User: The target is a nucleotide kinase from Enterococcus: MKKLILISGTMGIGKSTITEELSKQTKQSVYLDGDWCWMMNPFIVNEENKDMVINNIHFLLNSFINNSMINVIYFCWVMDEQKIVDRVLNGIALEDIDVQHSSLIASPEKLQKNFEGDITTGKRTLSDLQRSLDRLPKYTELRSRKIDISHYSVAETVSKIRKIILASS

The starting nanobody, numbered sequentially rather than by an antibody scheme, is: QVQLQESGGGLVQPGGSLRLSCIASGRTFGIDAMGWFRQVPGKERTFVSGINLGSGGAYYVNSVKGRFTISRDRAKNTVYLQMNSLKPEDTAVYYCAASEEGEPFYYWGQGTQVTVSS

Structure prediction before any mutation:
């Protein structure tokens, strides 16, 4: 049975790093970051563009589902509200698909530590950190398994998620 | 144009304290964050602490948390860094920095030397 693994989390929590490492350690897998579907210039958030982005995500996920050589699909995105998760799932063929959703959560201190290097290099701003901290509590309201990474490395988090994925087969 | 003027650096023994000040002048109306970076000779400048000027939210790298305190005086367009329990590892040139909303830190002071030695 194919698996669709959703990884949600606030900006800067490490979801892309963790998901990329998961995919490297999972044979016959693919990895999609929802933010890749927003790489446009100028960046404009309106209803037409939101519809396009969702449709492109649906196309890619369905394409992965239809490929006989792909067994595990990782989808990484902020997804801080259940309606966003539901909208992603409502447009893809989930018959005979094991769908799992994990949300990364952490202490504010851990999240701030993750931002330090990016602020130093200018990749992220102090305002980005504030917005990320403000979003962090939203993940407790999702219908997901919560993975608290406050005291875990990337490697430890990856190991924990892999055990969850394997246990459900 | 925004100009940043640091003051308060100097020589201090391990365990000592210093207070850095940074005064912003010029067209400051768009500045929403200020902070401190430091640079050891031969290394890259690194973030130390920052403060959101509106909310007052303060942020610290782990190596200075509990020892350094950033604060603001909005009436004076000034940011302070109180540095307590100083260690030789804190020796660096300290730079004040400022940013407009949504932007990386773009405005920089000239730097003030902090030296911690026995």
């Amino acid at each position: 049975m194919k698996k669709l693994i959703l990884i949600s989390g606030t900006m800067g929590i490490g979801k892309s790093t963790i998901t990329e490492e998961l995919s490297k350690q999972t044979k016959q897998s693919v990895y999609l970051d929802g933010d890749w579907c927003w790489m446009m210039n100028p960046f404009i958030v309106n209803e037409e563009n939101k519809d396009m982005v969702i449709n492109n995500i649906h196309f890619l996920l369905n394409s992965f589902i239809n490929n006989s050589m792909i067994n595990v699909i990782y989808f990484c995105w902020v997804m801080d509200e259940q309606k966003i998760v539901d909208r992603v799932l409502n447009g893809i063929a989930l018959e005979d698909i094991d769908v799992q959703h994990s949300s990364l959560i952490a202490s504010p201190e851990k999240l701030q530590k993750n931002f330090e290097g990016d602020i130093t290099t200018g990749k992220r701003t102090l305002s980005d950190l504030q917005r990320s901290l403000d979003r962090l509590p939203k993940y407790t309201e999702l219908r997901s398994r919560k993975i608290d990474i406050s005291h875990y490395s990337v490697a430890e988090t990856v190991s924990k998620i892999r055990k969850i994925i394997l246990a459900s087969s | 144009q925004v100009q940043l003027q640091e003051s308060g650096g100097g020589l201090v023994q391990p365990g000592g304290s210093l207070r850095l000040s940074c005064i912003a002048s010029g067209r400051t109306f768009g500045i929403d964050a200020m902070g401190w970076f430091r640079q050891v000779p031969g290394k890259e400048r690194t973030f130390v602490s920052g403060i959101n000027l509106g909310s007052g939210g303060a942020y610290y790298v782990n190596s200075v948390k509990g020892r350094f305190t950033i604060s603001r005086d909005r009436a004076k367009n000034t940011v302070y860094l109180q540095m307590n329990s100083l260690k030789p590892e804190d020796t660096a040139v300290y730079y004040c920095a400022a940013s407009e909303e949504g932007e990386p830190f773009y405005y920089w002071g000239q730097g003030t030397q902090v030296t911690v030695s026995s």

Model: All structures and binding effects here are computed, not measured.

User: The first mutant changes the binder's G to I at position 50 and E to N at position 103. They graze target L126 and T125, respectively. What happens?

Model: The pair is predicted to be damaging. No reliable pose emerges, so neither edit can be singled out.

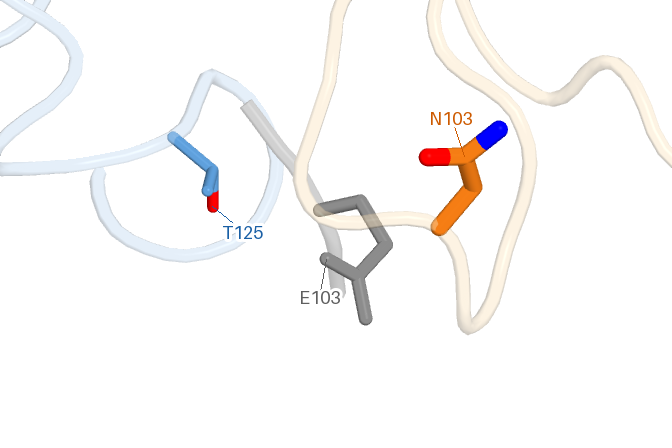
E to N at position 103 near target T125, overlaid on the earlier pose (old side chain gray, new orange, target blue). Here and below, any dashes link polar atoms that lie close in one sampled model; the discussion ignores those that don't recur across predictions.

User: What about A to V at position 33, in CDR1? The alanine rests against target L126.

Model: This is predicted to be damaging, and the binding mode becomes uncertain. In this arrangement, a branched side chain may lack room.

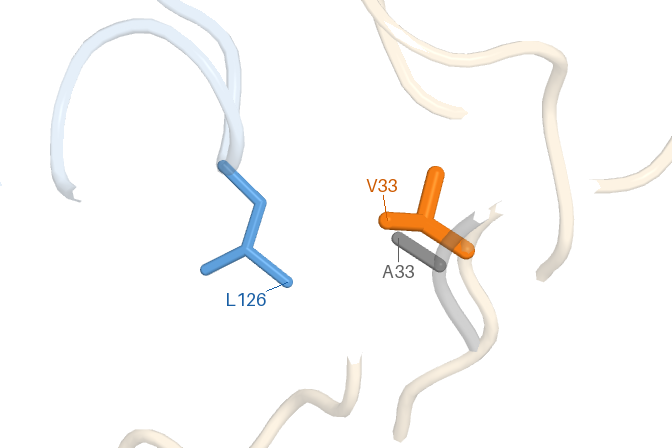
A to V at position 33, beside target L126.

User: And A to I at position 33, with N to Y at position 52? Binder A33 contacts target L126, which N52 only brushes.

Model: The prediction is damaging, with no dependable pose. Both edits add bulk near L126, so crowding is plausible.

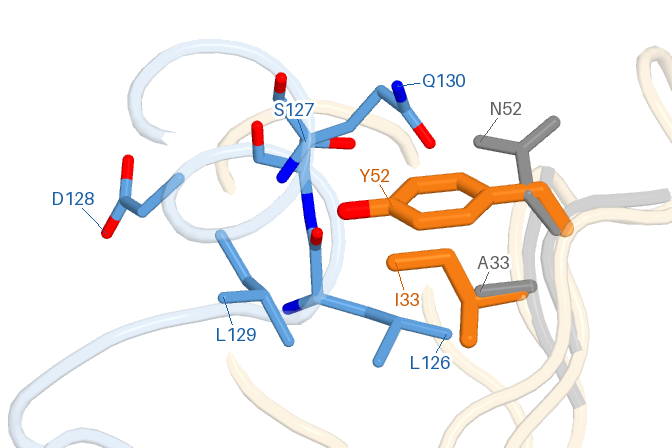
A to I at position 33 and N to Y at position 52, overlaid on the earlier pose beside target L126 through Q130.

User: Take N to F at position 52 and Y to S at position 59, in CDR2. N52 skims target L126; Y59 lies against target Q112, L126, L129 and L133 and hydrogen-bonds to Q130.

Model: Together they are predicted to be damaging. The complex cannot be placed confidently. Losing the ring that covers those leucines is a likely contributor.

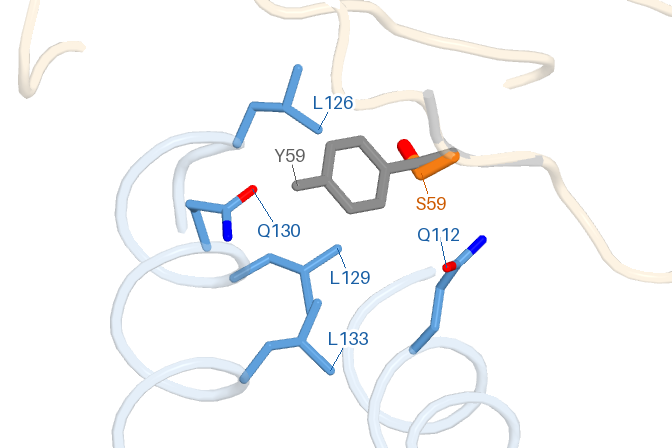
Y to S at position 59, overlaid on the earlier pose with target Q112, L126, L129, Q130 and L133.

User: How about G to L at position 50 and P to Y at position 104? G50 lightly meets target L126, and P104, in CDR3, sits against target G122.

Model: This mutant is predicted to be damaging and has no trustworthy pose. Either larger side chain might be hard to accommodate.

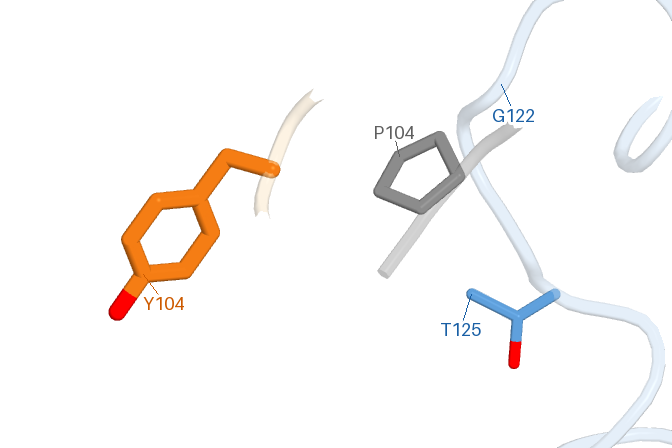
P to Y at position 104, overlaid on the earlier pose near target G122 and T125.

User: Suppose the only edit is Y to Q at position 59, where the tyrosine covers the target's leucines and bonds to Q130?

Model: That is predicted to be damaging, leaving the pose unresolved. Glutamine can hydrogen-bond, but probably cannot replace a broad ring on a hydrophobic patch.

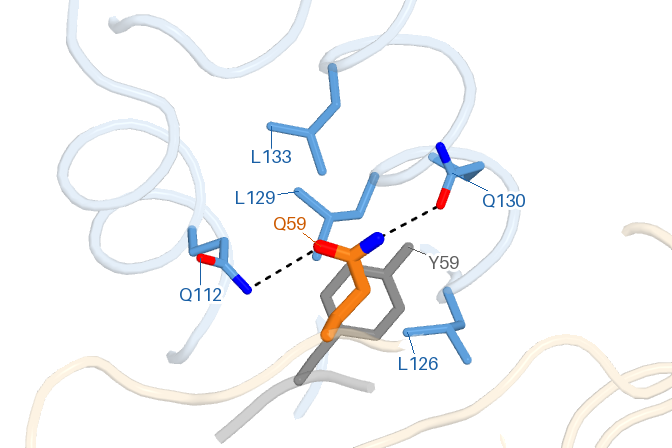
Y to Q at position 59, with target Q112, L126, L129, Q130 and L133.

User: What about Y to F at position 59, on that same patch, with F to K at position 105, which contacts target I119?

Model: The pair is predicted to be strongly advantageous and becomes the running best. F59 keeps target Q112, L129 and L133 but loses L126 and the Q130 bond, while K105 just grazes target T125. Binder F47, N52 and S99 gain contacts with target L126, Q130 and T125, respectively. Binder V61 and N62 release target E116, and P104 leaves G122. The binder seems to settle differently, and either edit could be responsible.

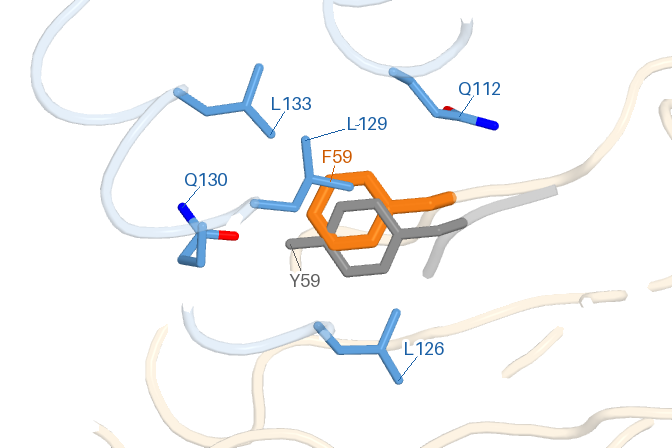
Y to F at position 59, with target Q112, L126, L129, Q130 and L133.

User: From there, consider N to D at position 52 and Y to D at position 106. N52 touches target Q130. Y106 contacts target G122, T125 and L126 and hydrogen-bonds to the backbone of I119, R124 and L126.

Model: These are predicted to be advantageous, and both enter the running best. D52 adds a hydrogen bond to Q130; D106 keeps T125 and the L126 backbone bond. Binder T46 and F47 shift toward target E116, and A33 leaves L126. Short carboxylates may suit these hydrogen-bond donors, though their contributions cannot be separated.

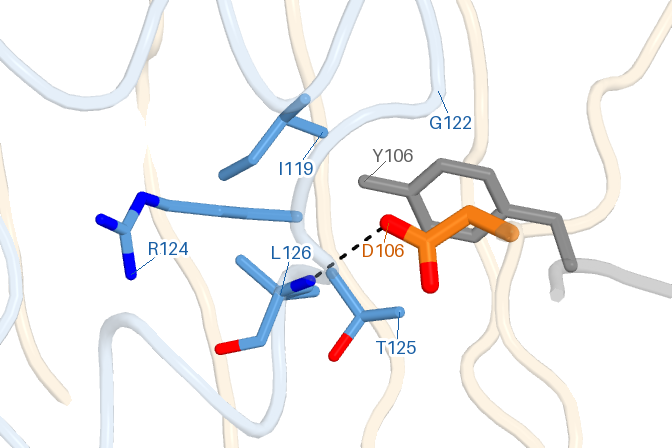
Y to D at position 106, with target I119, G122, R124, T125 and L126.

User: And D to R at position 32, which hydrogen-bonds to target S127?

Model: It is predicted to be tolerated, leaving the running best unchanged. R32 hardly reaches S127, so that bond seems dispensable.

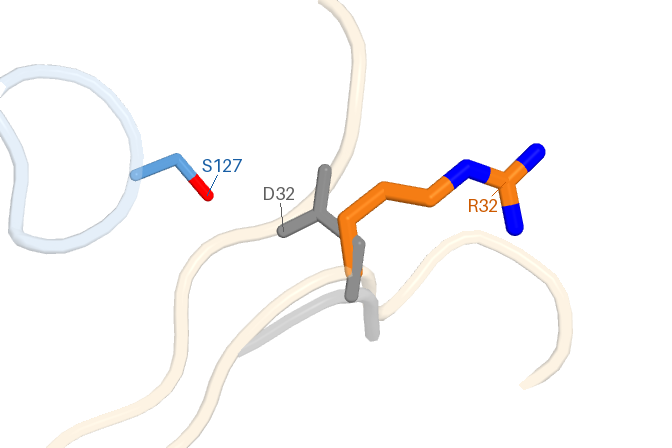
D to R at position 32, beside target S127.

User: What does A to V at position 33 do now, with the alanine against target S127?

Model: Here it is predicted to be advantageous and joins the running best. V33 contacts both L126 and S127. The same edit hurts the starting design's prediction, so the intervening edits have probably made room for it.

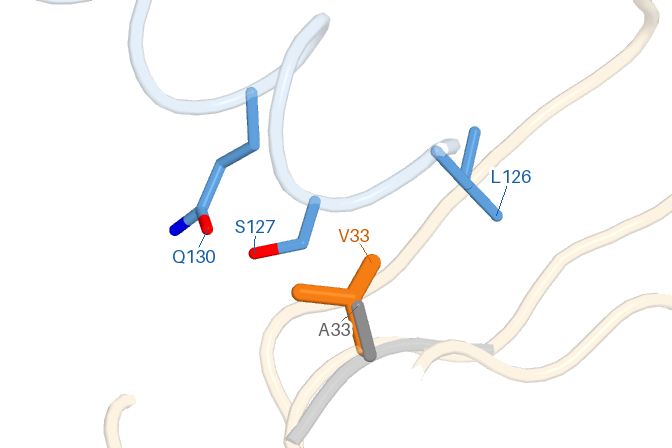
A to V at position 33, with target L126, S127 and Q130.

User: Try D to N at position 32 and V to Q at position 33. D32 now only skims target S127; V33 contacts L126 and S127.

Model: The predicted effect is severely damaging. N32 stays marginal, Q33 trades L126 for target Q130, and binder D52 loses Q130 altogether. Binder F47 also leaves target E116. The longer, polar glutamine may displace D52.

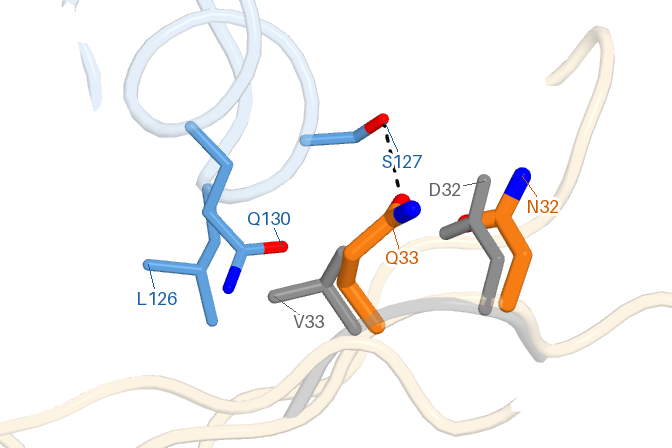
D to N at position 32 and V to Q at position 33, with target L126, S127 and Q130.

User: What of F to V at position 59 and S to R at position 99? F59 covers target L126, L129, Q130 and L133; S99 hydrogen-bonds to the backbone of target L126 and S127.

Model: They are predicted to be highly damaging, and no credible pose results. Valine may cover too little, and arginine may not fit so near the target's backbone.

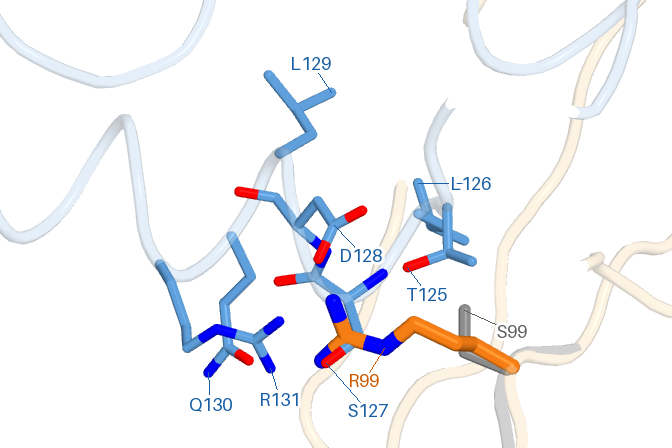
S to R at position 99, overlaid on the earlier pose beside target T125 through R131.

User: And V to S at position 33, with G to D at position 35? V33 sits on target L126 and S127; G35 grazes L126.

Model: This combination is predicted to be very damaging, with the pose undetermined. Both edits put polar groups beside a leucine, which could spoil its burial.

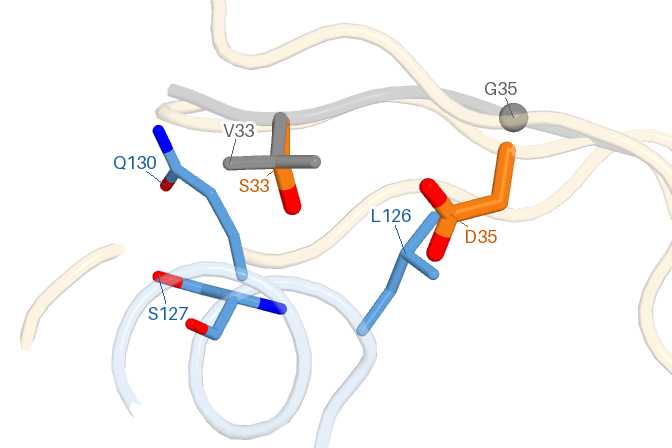
V to S at position 33 and G to D at position 35, overlaid on the earlier pose with target L126, S127 and Q130.

User: How do M to L at position 34 and D to H at position 52 fare? M34 brushes target L126; D52 bonds to target Q130.

Model: They are predicted to be damaging. L34 remains peripheral, and H52 scarcely meets Q130, which binder V33 now contacts. The lost bond may contribute, but histidine's bulk or the other edit could matter more.

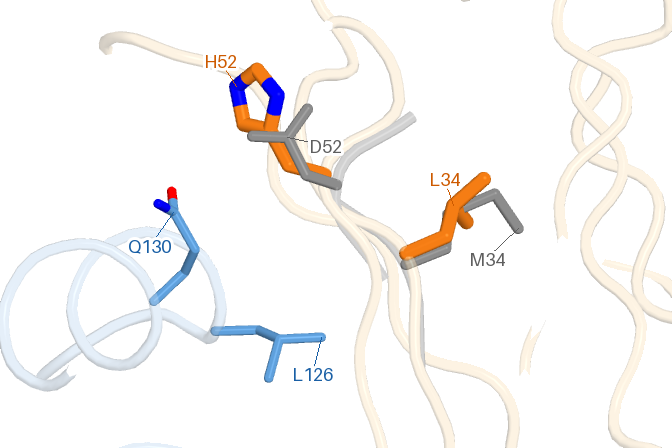
M to L at position 34 and D to H at position 52, with target L126 and Q130.

User: What about just V to L at position 33, against target L126 and S127?

Model: The edit is predicted to be strongly damaging. L33 keeps L126 but swaps S127 for target Q130. Leucine is hydrophobic too, so size and shape probably decide the fit.

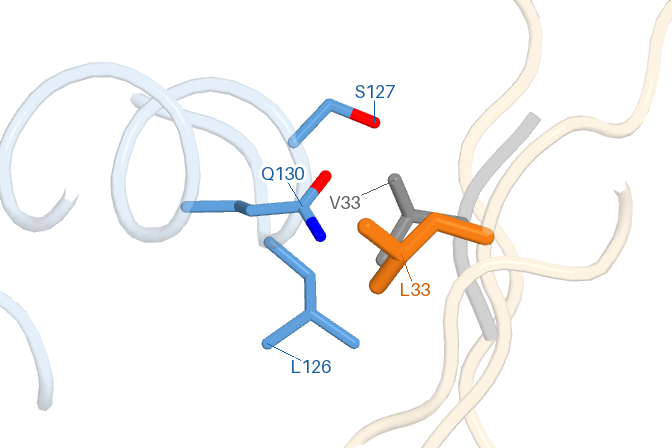
V to L at position 33, with target L126, S127 and Q130.

User: Consider V to I at position 33, at that same spot, with D to E at position 106. D106 touches target T125 and bonds to the L126 backbone.

Model: Predictions rate this as severely damaging. Both keep their contacts, I33 adding target Q130 and E106 adding target I119 and L126. Binder F37 gains L126, but F59 loses it, and K105 leaves target G122. The longer side chains may nudge the interface out of alignment.

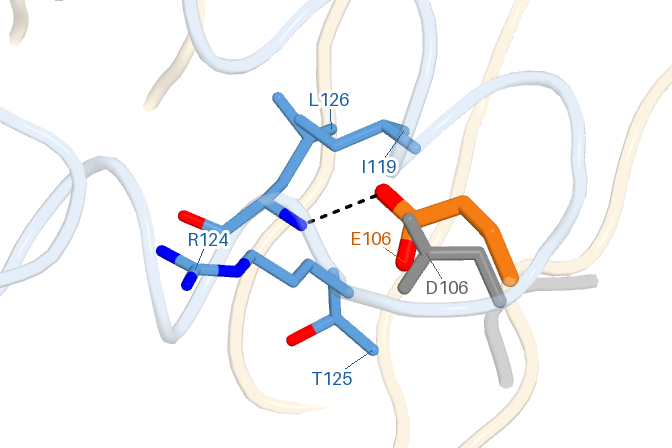
D to E at position 106, with target I119, R124, T125 and L126.

User: And D to T at position 52 alone, where the aspartate bonds to target Q130?

Model: This is predicted to be tolerated, and the running best keeps D52. T52 only grazes Q130, while binder F37 gains target L126. The bond appears nonessential, at least with a small replacement.

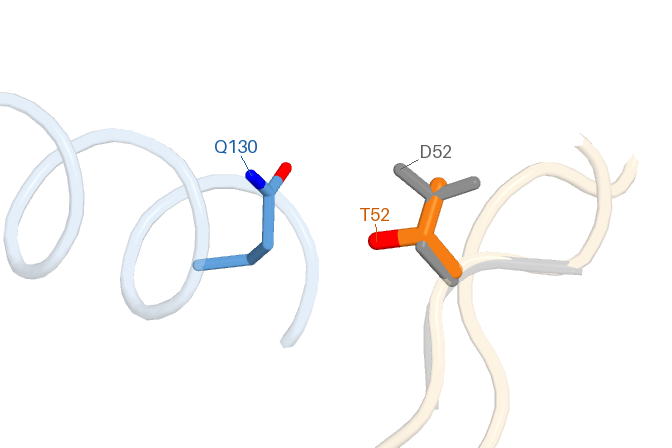
D to T at position 52, beside target Q130.

User: What about D to Y at position 52 and F to M at position 59? D52 bonds to target Q130; F59 spans L126, L129, Q130 and L133.

Model: The pair is predicted to be heavily damaging. Y52 touches Q130 and hydrogen-bonds to target D134, but M59 retains only Q130 and L133. Binder F37 and D106 gain packing against target L126, while F47 loses E116 and Y60 its bond to Q112. Poorer coverage of the leucines may outweigh the new bond.

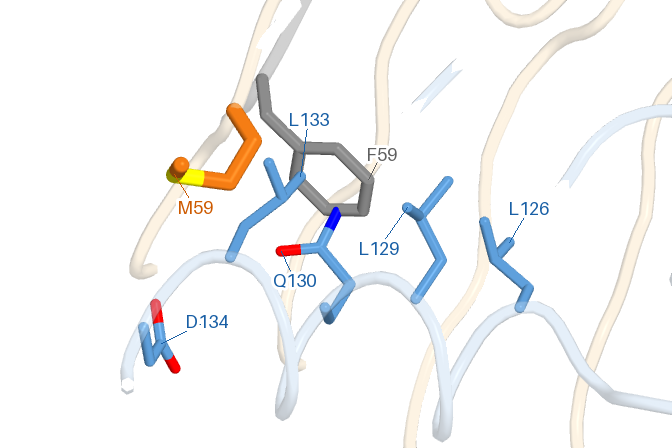
F to M at position 59, with target L126, L129, Q130, L133 and D134.

User: Which design is best overall, and what does this target want?

Model: The best carries V33, D52, F59, K105 and D106, and is predicted to bind far better than the start: QVQLQESGGGLVQPGGSLRLSCIASGRTFGIDVMGWFRQVPGKERTFVSGIDLGSGGAFYVNSVKGRFTISRDRAKNTVYLQMNSLKPEDTAVYYCAASEEGEPKDYWGQGTQVTVSS

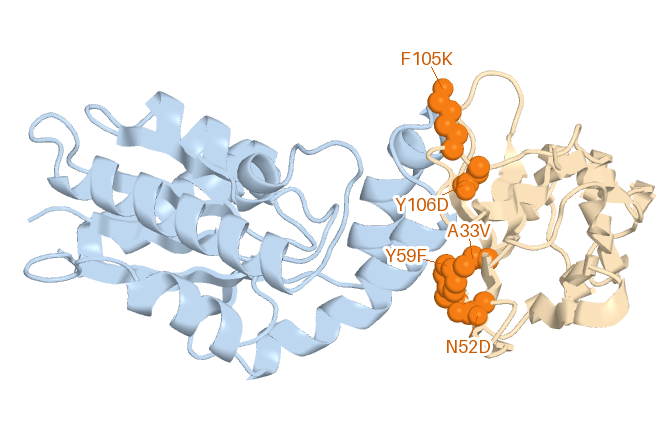
The final complex, target pale blue and binder pale orange, with side chains that differ from the start as orange spheres.

The predictions favor an aromatic ring at binder position 59 over the target's helical L126, L129 and L133, alongside framework F47 on target Q112, E116, L126 and L129. Once the other edits are present, they favor valine at 33 against target L126 and S127. Small polar residues suit the remaining sites: D or T at 52 near target Q130, and S99 and D106 bonding to the target backbone around L126. K105 is supported only in combination with F59, and position 32 appears permissive.

They disfavor mutants that remove the ring at 59, put larger or polar residues at 33, or add bulk at 35, 50, 52 or 99, although much of that evidence comes from paired edits. Around target L126, they favor a close fit over extra contacts.